The target is a PadR family transcriptional regulator from a Candidatus Diapherotrites archaeon.

Target sequence: MKMMRGQNFFKGELKLLILKSLTKEPLHGYKLMKTIEACCMNLWKPTPGSLYPALEELKKQGLITVKKEAKTGRRKKEYEITALGRKKHLELAKNIEGLEKEFLQMHKDPELSQYTIEDGMYLLNTIKSLVTGELAGYKGTMLEFAMLSRQGKVSKKQEEEFKNAVIAFVKKTKQINDLAKQNSTQ

Starting minibinder sequence: MPTKMMFAFMRFFNSILKKTGGKKAKKAAKKMQKRVDEADKEIDEAFNEEPYVFDSPEEEFADLL

Predicted starting complex, target first:
């Protein structure tokens, strides 16, 4: 039986986020899920089915421990980070922070980059607006087409129709870009 | 922002430099790409996780988007 892909992709990230959250204070599982969601700007959150196995693995590794319960059986367990867990988080966080600083310096240097981080943020926000607005189904529709194509359910005629639609979109976008280059700033 | 999403963000900006930059910028972007890939791998290795392997491009799309 194959492992679920989403669980494997985020398993290391989830464990990092758990440690980060617990550096501030001990937390029970529900509060930990809410804290992680907030750290991810509400774009992603763990499920109980992914969170609690990760907590058990971190405990087995000695990176977190269960705080002594006030009552048995019915109280939510509080998790706290250990000294070893703090050390591991600190080492990873310093490496990530150093990388972030280098990245920002590289993209602020006009000799190295013609485009700024602000330009890239605008592009990403524009794309997000398209996929969450009138074109909210775009991502799902494109993925469905790809899956049907891999299954051999898309005819050659249907593939050509799809290709032509994509080509037309690209051509129209280029025309809009060329015209926009002539506009004054609003 | 989740770290793996931040790495994807960095990869996006690096790809712009690789496509539009001069020789110096392309070299810097390639160096940064290697460091992002190494940091991404280090997170999984620090927690004894195996790198994620996508079975197909379609499944990779679904998991990332």
């Amino acid at each position: 039986m194959k492992m679920m892909r989403g669980q494997n992709f985020f398993k290391g990230e989830l464990k990092l986020l758990i440690l980060k959250s617990l550096t501030k204070e001990p937390l029970h599982g529900y509060k930990l899920m809410k804290t992680i969601e907030a750290c991810c700007m509400n774009l992603w959150k763990p499920t109980p089915g992914s969170l609690y196995p990760a907590l058990e693995e971190l405990k087995k590794q000695g990176l977190i421990t269960v705080k002594k319960e006030a009552k048995t059986g019915r109280r939510k367990k509080e998790y706290e980070i250990t000294a070893l867990g703090r050390k591991k988080h600190l080492e990873l966080a310093k490496n990530i922070e150093g990388l972030e600083k280098e990245f920002l310096q590289m993209h602020k240097d006009p000799e190295l980059s013609q485009y700024t981080i602000e330009d890239g943020m605008y592009l990403l926000n524009t794309i997000k607006s398209l996929v969450t607005g009138e074109l909210a189904g775009y991502k799902g529709t494109m993925l469905e087409f790809a899956m049907l194509s891999r299954q051999g359910k898309v005819s050659k005629k249907q593939e050509e129709e799809f290709k032509n639609a994509v080509i037309a979109f690209v051509k129209k976008t280029k025309q809009i870009n060329d015209l926009a280059k002539q506009n004054s700033t609003q | 922002m989740p770290t793996k999403m931040m790495f994807a963000f960095m990869r996006f900006f690096n790809s712009i430099l690789k496509k539009t930059g001069g020789k110096k910028a392309k070299k810097a972007a390639k160096k940064m790409q290697k460091r992002v890939d190494e940091a991404d791998k280090e997170i999984d290795e620090a927690f004894n996780e195996e790198p994620y392997v996508f079975d197909s491009p379609e499944e990779e799309f679904a998991d990332l988007l």

All structures and effects on binding described here are computed predictions, not measurements.

## Candidate 1: L17S + E59Q

The binder with L17S + E59Q is predicted to bind about as avidly as the starting design, which remains the running best. In the binder's first helix, serine replaces a loosely touching leucine and hydrogen bonds to target H107. In the third helix, neutral Q59 gives up the salt bridge to target R5. The gain and loss may offset each other.

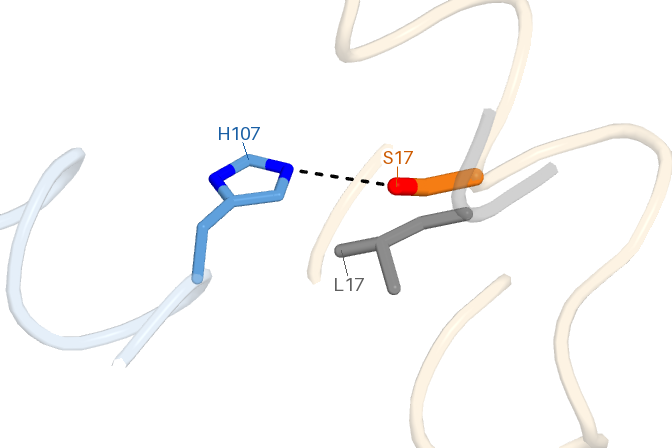
L17S beside target H107, with the old binder laid onto the new pose, the old side chain gray, the new one orange and target residues blue. Only one of the repeated predictions is pictured each time, with dashes for its possible hydrogen bonds; the text goes by what most predictions agree on, which may be fewer bonds.

## Candidate 2: I43V + F54Y

I43V + F54Y: essentially no predicted change in binding, and neither mutation is kept. The shorter valine in the second helix leaves target G12 and only grazes target L16, L92 and I96. Tyrosine at loop position 54 sits more loosely against target F9. Both modest changes in shape seem tolerated.

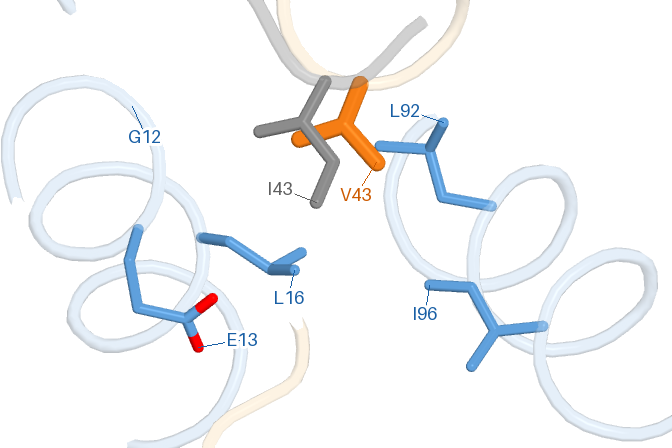
I43V among target G12, E13, L16, L92 and I96.

## Candidate 3: E59D + L64M

In this model, E59D + L64M appears to leave the binder no better or worse at binding, so the pair is set aside. Aspartate retains the charge but loses the salt bridge to target R5, probably for lack of reach. Further along the third helix, M64 adds target F10 to the existing contact with target F9.

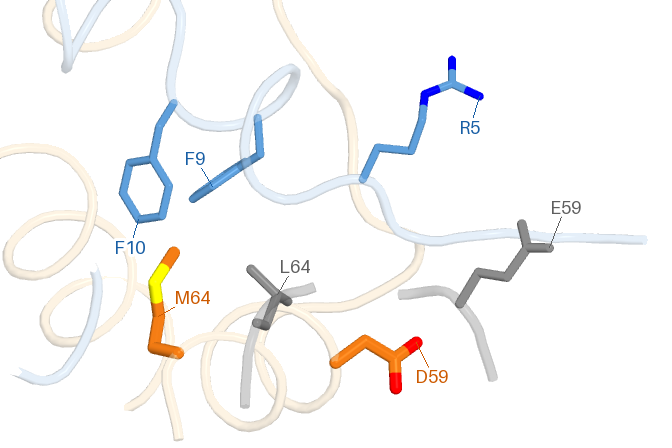
L64M and E59D with target R5, F9 and F10.

## Candidate 4: F47W + L65F

F47W + L65F, compared with the running best, produces looser predicted binding and is dropped. Binder F47, in the second helix, nestles among target L16, L19, L58, L63 and L92. Tryptophan retains most of these but loses target L16 and the backbone hydrogen bond to target Q61, while gaining a bond to the backbone of target G12. The larger ring may fit less well, although F65, which brushes target M41, could also contribute.

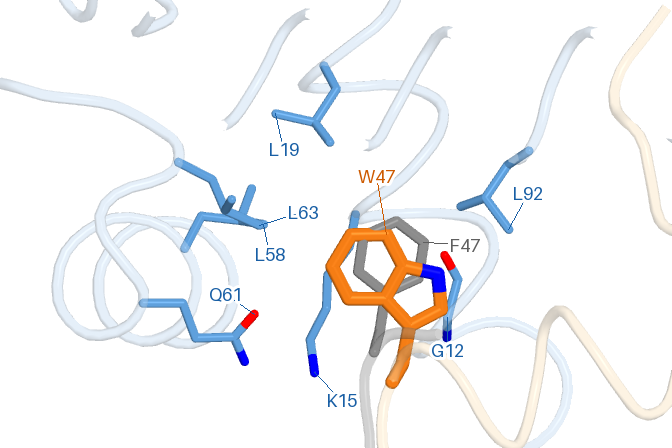
F47W amid target G12, K15, L19, L58, Q61, L63 and L92.

## Candidate 5: F13M

What F13M does to predicted binding is improve it, making this the running best. Methionine in the first helix meets the same target residues as phenylalanine did: F103, H107 and G120. Nearby, binder F9 gains contacts with target I117 and G120, and binder L17 with target Y115. A flexible chain in place of a rigid ring may let the helix settle more closely.

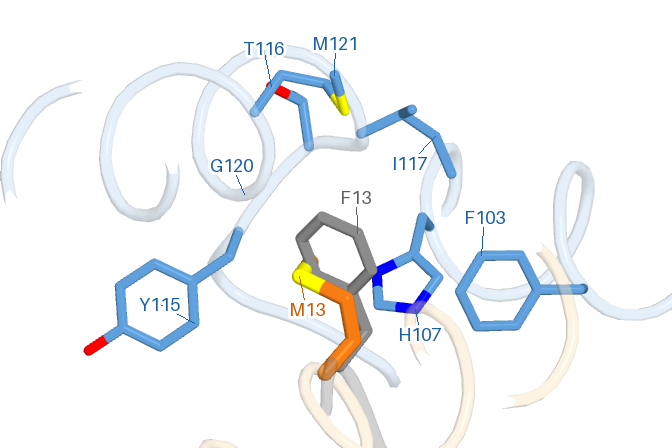
F13M with target F103, H107, Y115, I117 and G120.

## Candidate 6: T3V + A39L

Engineered into the running best, T3V + A39L tightens predicted binding, and both are carried forward alongside F13M. Early in the first helix, valine exchanges threonine's hydroxyl for a methyl. It keeps the contact with target I96 and the backbone hydrogen bond to target E13, and now also rests against that glutamate.

In the second helix, A39 scarcely reaches target L99, whereas leucine lies against target N95, I96 and L99. Fuller burial of this largely nonpolar patch is a plausible explanation, but neither mutation can be credited alone.

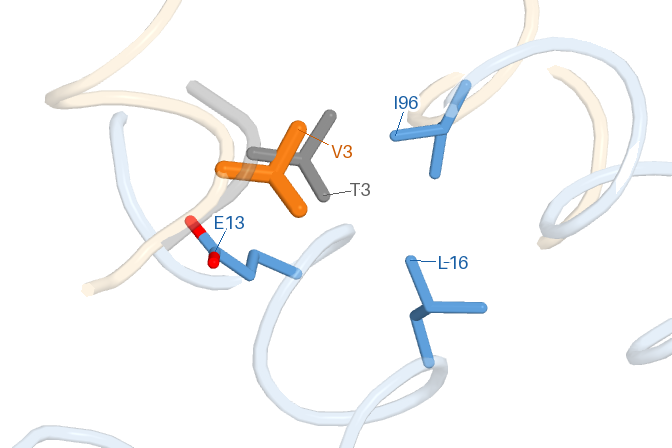
T3V beside target E13, L16 and I96.

## Candidate 7: N48G + F54Y

The binder with N48G + F54Y is expected to bind about as avidly as the running best, which stands. Loop position 48 only skims target Q61, with or without a side chain. Y54 loses phenylalanine's contact with target R5 but keeps an aromatic ring against target F9, which may suffice.

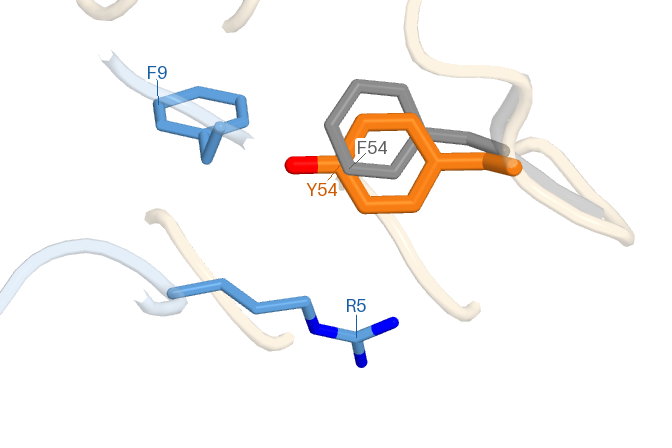
F54Y beside target R5 and F9.

## Candidate 8: M13T

M13T: a worse binder by prediction, and it is not kept. Threonine makes only glancing contact with target F103 and H107 and loses target G120, while binder L17 comes away from target Y115. This short, polar side chain probably cannot fill the space that methionine occupies.

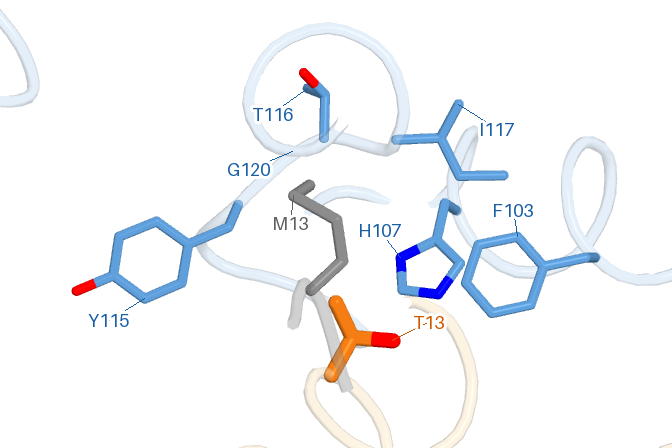
M13T with target F103, H107, Y115 and G120.

## Candidate 9: M5K

In this model, M5K appears to leave binding no better or worse, and the running best is unchanged. The first-helix methionine only brushes target L43, and lysine is similarly tentative against target F10 and E13. So peripheral a position can apparently accommodate a charge.

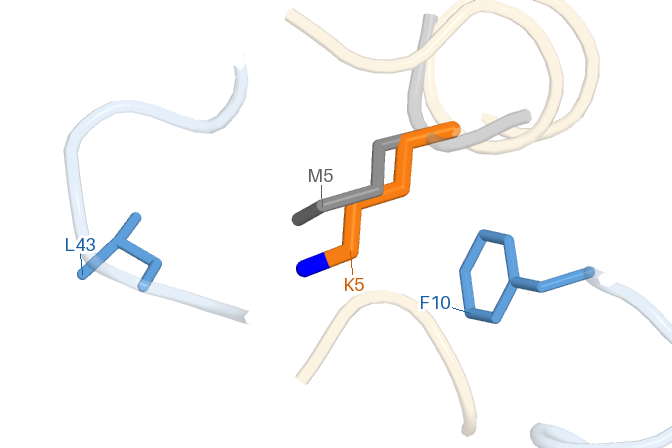
M5K near target F10 and L43.

## Candidate 10: M13F + L17D

M13F + L17D produces looser computed binding than the running best and is discarded. Phenylalanine keeps methionine's partners and adds target Y115, yet it reverses an earlier favorable mutation. D17 hydrogen bonds to target S113 but gives up leucine's packing against target Y115. Placing a charge here may add a cost, though the pair does not isolate it.

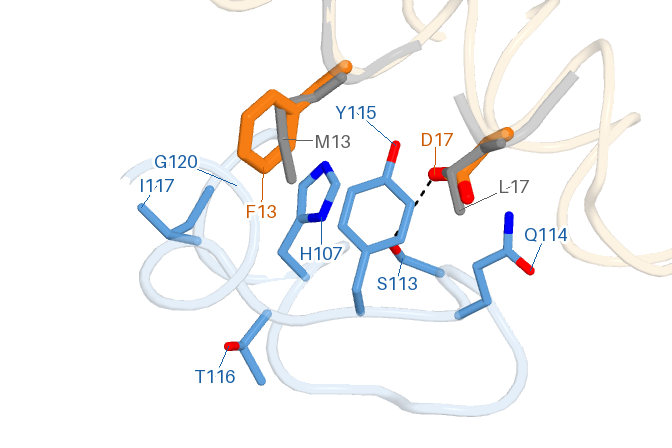
M13F and L17D with target H107, S113, Y115 and G120.

## Candidate 11: M5K + N48G

What M5K + N48G does to predicted binding is essentially nothing, and neither is adopted. Binder K5 loses methionine's faint contact with target L43 and finds no lasting partner, while binder G48 stays at the fringe of target Q61. Neither original side chain seems to contribute much.

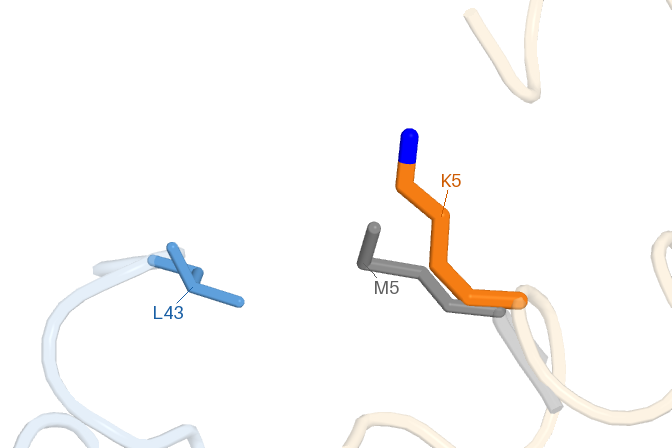
M5K near target L43.

## Candidate 12: R35Q + E59D

Introduced into the running best, R35Q + E59D loosens modelled binding and is not retained. In the second helix, R35 lightly touches target L99 and E102; glutamine packs against the former and hydrogen bonds to the latter. D59, however, loses all of glutamate's hold on target R5, including the salt bridge, and the binder shifts on the target. Since E59D is tolerated in candidate 3, the lost bridge may not be the whole cause.

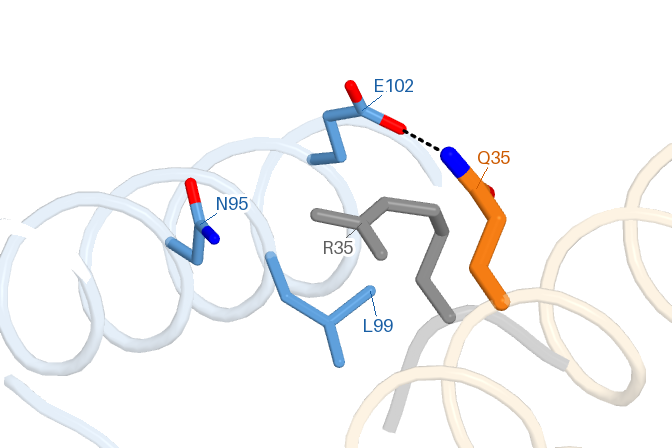
R35Q beside target N95, L99 and E102.

## Candidate 13: Q33T + F54Y

With Q33T + F54Y, the binder is predicted to bind about as avidly as the running best, which keeps its place. Position 33, in the second helix, has no stable target partner before or after. Y54 again leaves target R5 while staying against target F9, suggesting that either ring serves.

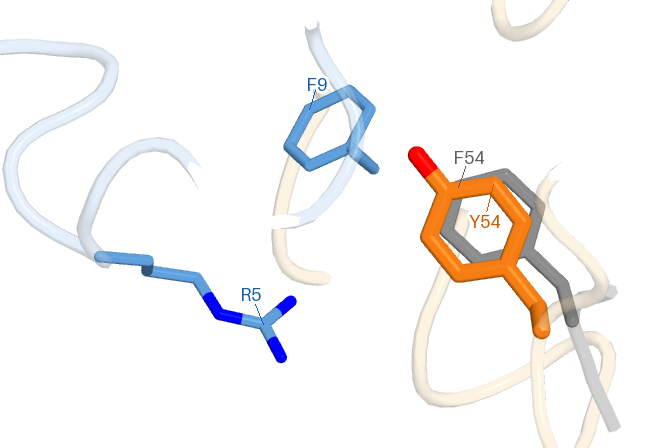
F54Y with target R5 and F9.

## Candidate 14: F47V + F54I

F47V + F54I: a worse predicted binder, so both phenylalanines stay. V47 retains only target K15, abandoning the target's leucine cluster and the backbone hydrogen bond to target Q61. I54 loses hold of target R5 and F9. Both replacements are hydrophobic, so the deficit probably lies in size and shape, though their separate shares are unknown.

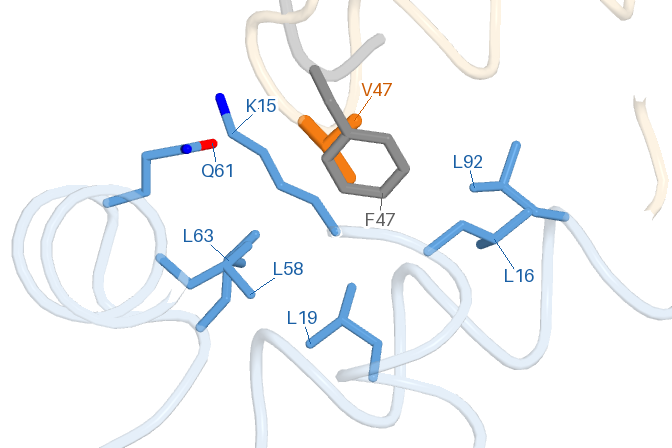
F47V amid target K15, L16, L19, L58, Q61, L63 and L92.

## Candidate 15: K4R + L17F

In this model, K4R + L17F appears to leave the binder worse at binding, and the pair is dropped. In the first helix, R4 preserves lysine's contacts with target F9 and E13 and adds a hydrogen bond to the backbone of target F9. F17 keeps target S113 but trades target Y115 for M106 and L112, and binder T20 loses its hydrogen bond to that tyrosine. Disturbance of this target loop may explain the result, but neither mutation is tested alone.

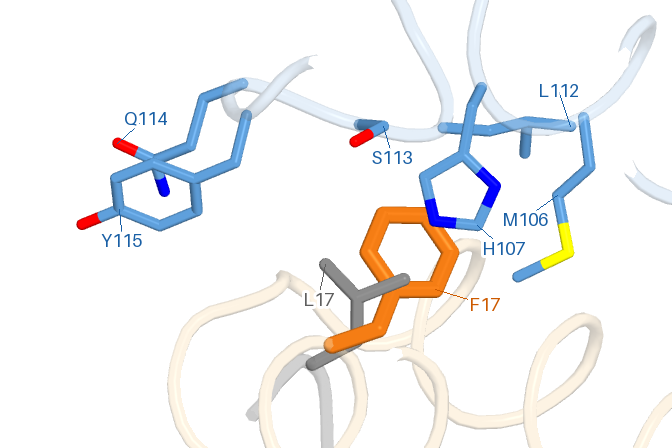
L17F with target M106, H107, L112, S113 and Y115.

## Candidate 16: M13I

Compared with the running best, M13I produces looser predicted binding, so methionine remains. Isoleucine holds target F103 but loses target H107 and G120. Like threonine, it branches close to the backbone, which suggests that hydrophobicity cannot substitute for reach here.

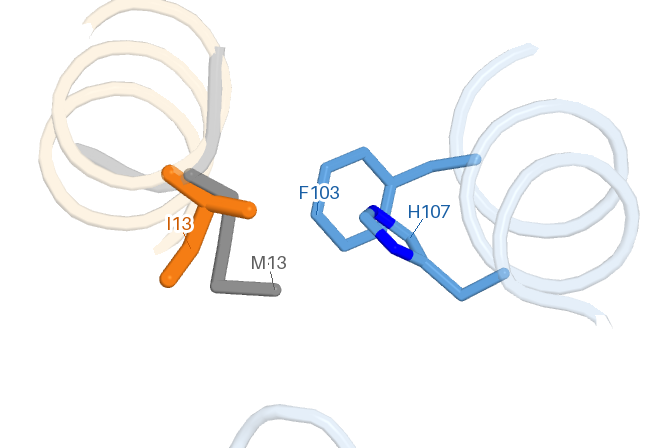
M13I beside target F103 and H107, with the old binder laid onto the new pose.

## Candidate 17: N48G

N48G does essentially nothing to computed binding and is not carried forward. Removing the loop side chain ends a marginal contact with target Q61. As in both paired candidates, the asparagine appears dispensable.

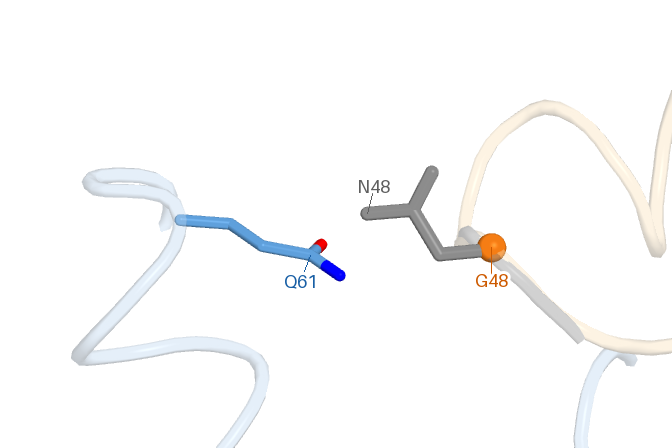
N48G near target Q61.

## Candidate 18: R35I

Engineered into the running best, R35I loosens predicted binding and is set aside. Isoleucine lies against target L99 but lacks arginine's light contact with target E102. Elsewhere, binder L17 and T20 lose their contacts with target Y115. A positive charge near target E102 may help, since glutamine also removes it in candidate 12, but the faint local contacts do not settle the cause.

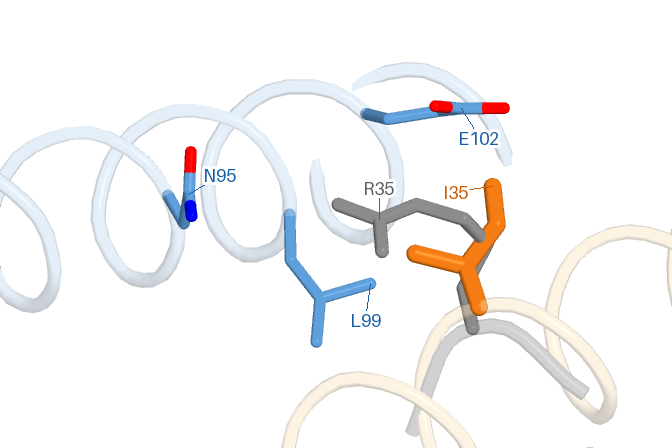
R35I beside target N95, L99 and E102.

## The resulting design

The overall best is candidate 6, carrying T3V + F13M + A39L. It is predicted to bind far better than the starting design, and its interface is modelled with confidence.

Final sequence: MPVKMMFAFMRFMNSILKKTGGKKAKKAAKKMQKRVDELDKEIDEAFNEEPYVFDSPEEEFADLL

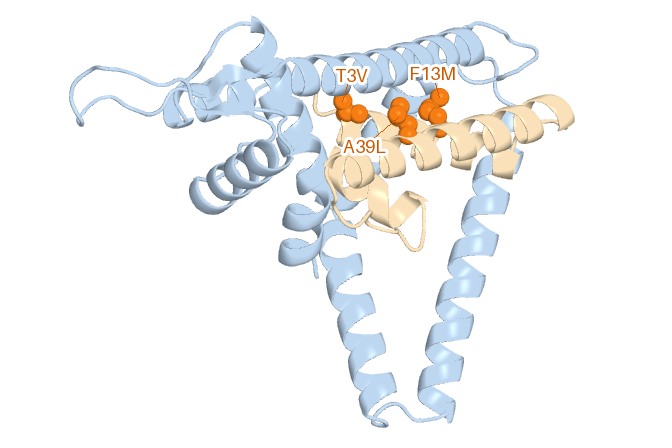
The final complex, with the target pale blue, the binder pale orange and side chains that differ from the start as orange spheres.

The predictions favor nonpolar side chains matched in shape to each patch of the target. Binder position 13 does best with long, flexible methionine against target F103, H107 and G120. Valine at 3 and leucine at 39 are favored together around target I96 and L99. Phenylalanine at 47 suits the target's leucine cluster, and either phenylalanine or tyrosine at 54 can cover target F9. Binder L17 and R35 are worth retaining, whereas positions 5, 33 and 48 tolerate the mutations tried.

The predictions disfavor threonine, isoleucine or phenylalanine at binder position 13 and isoleucine at 35. Less certainly, because the evidence comes from paired mutations, they also disfavor enlarging or shrinking residue 47, removing the ring at 54, and placing aspartate or phenylalanine at 17.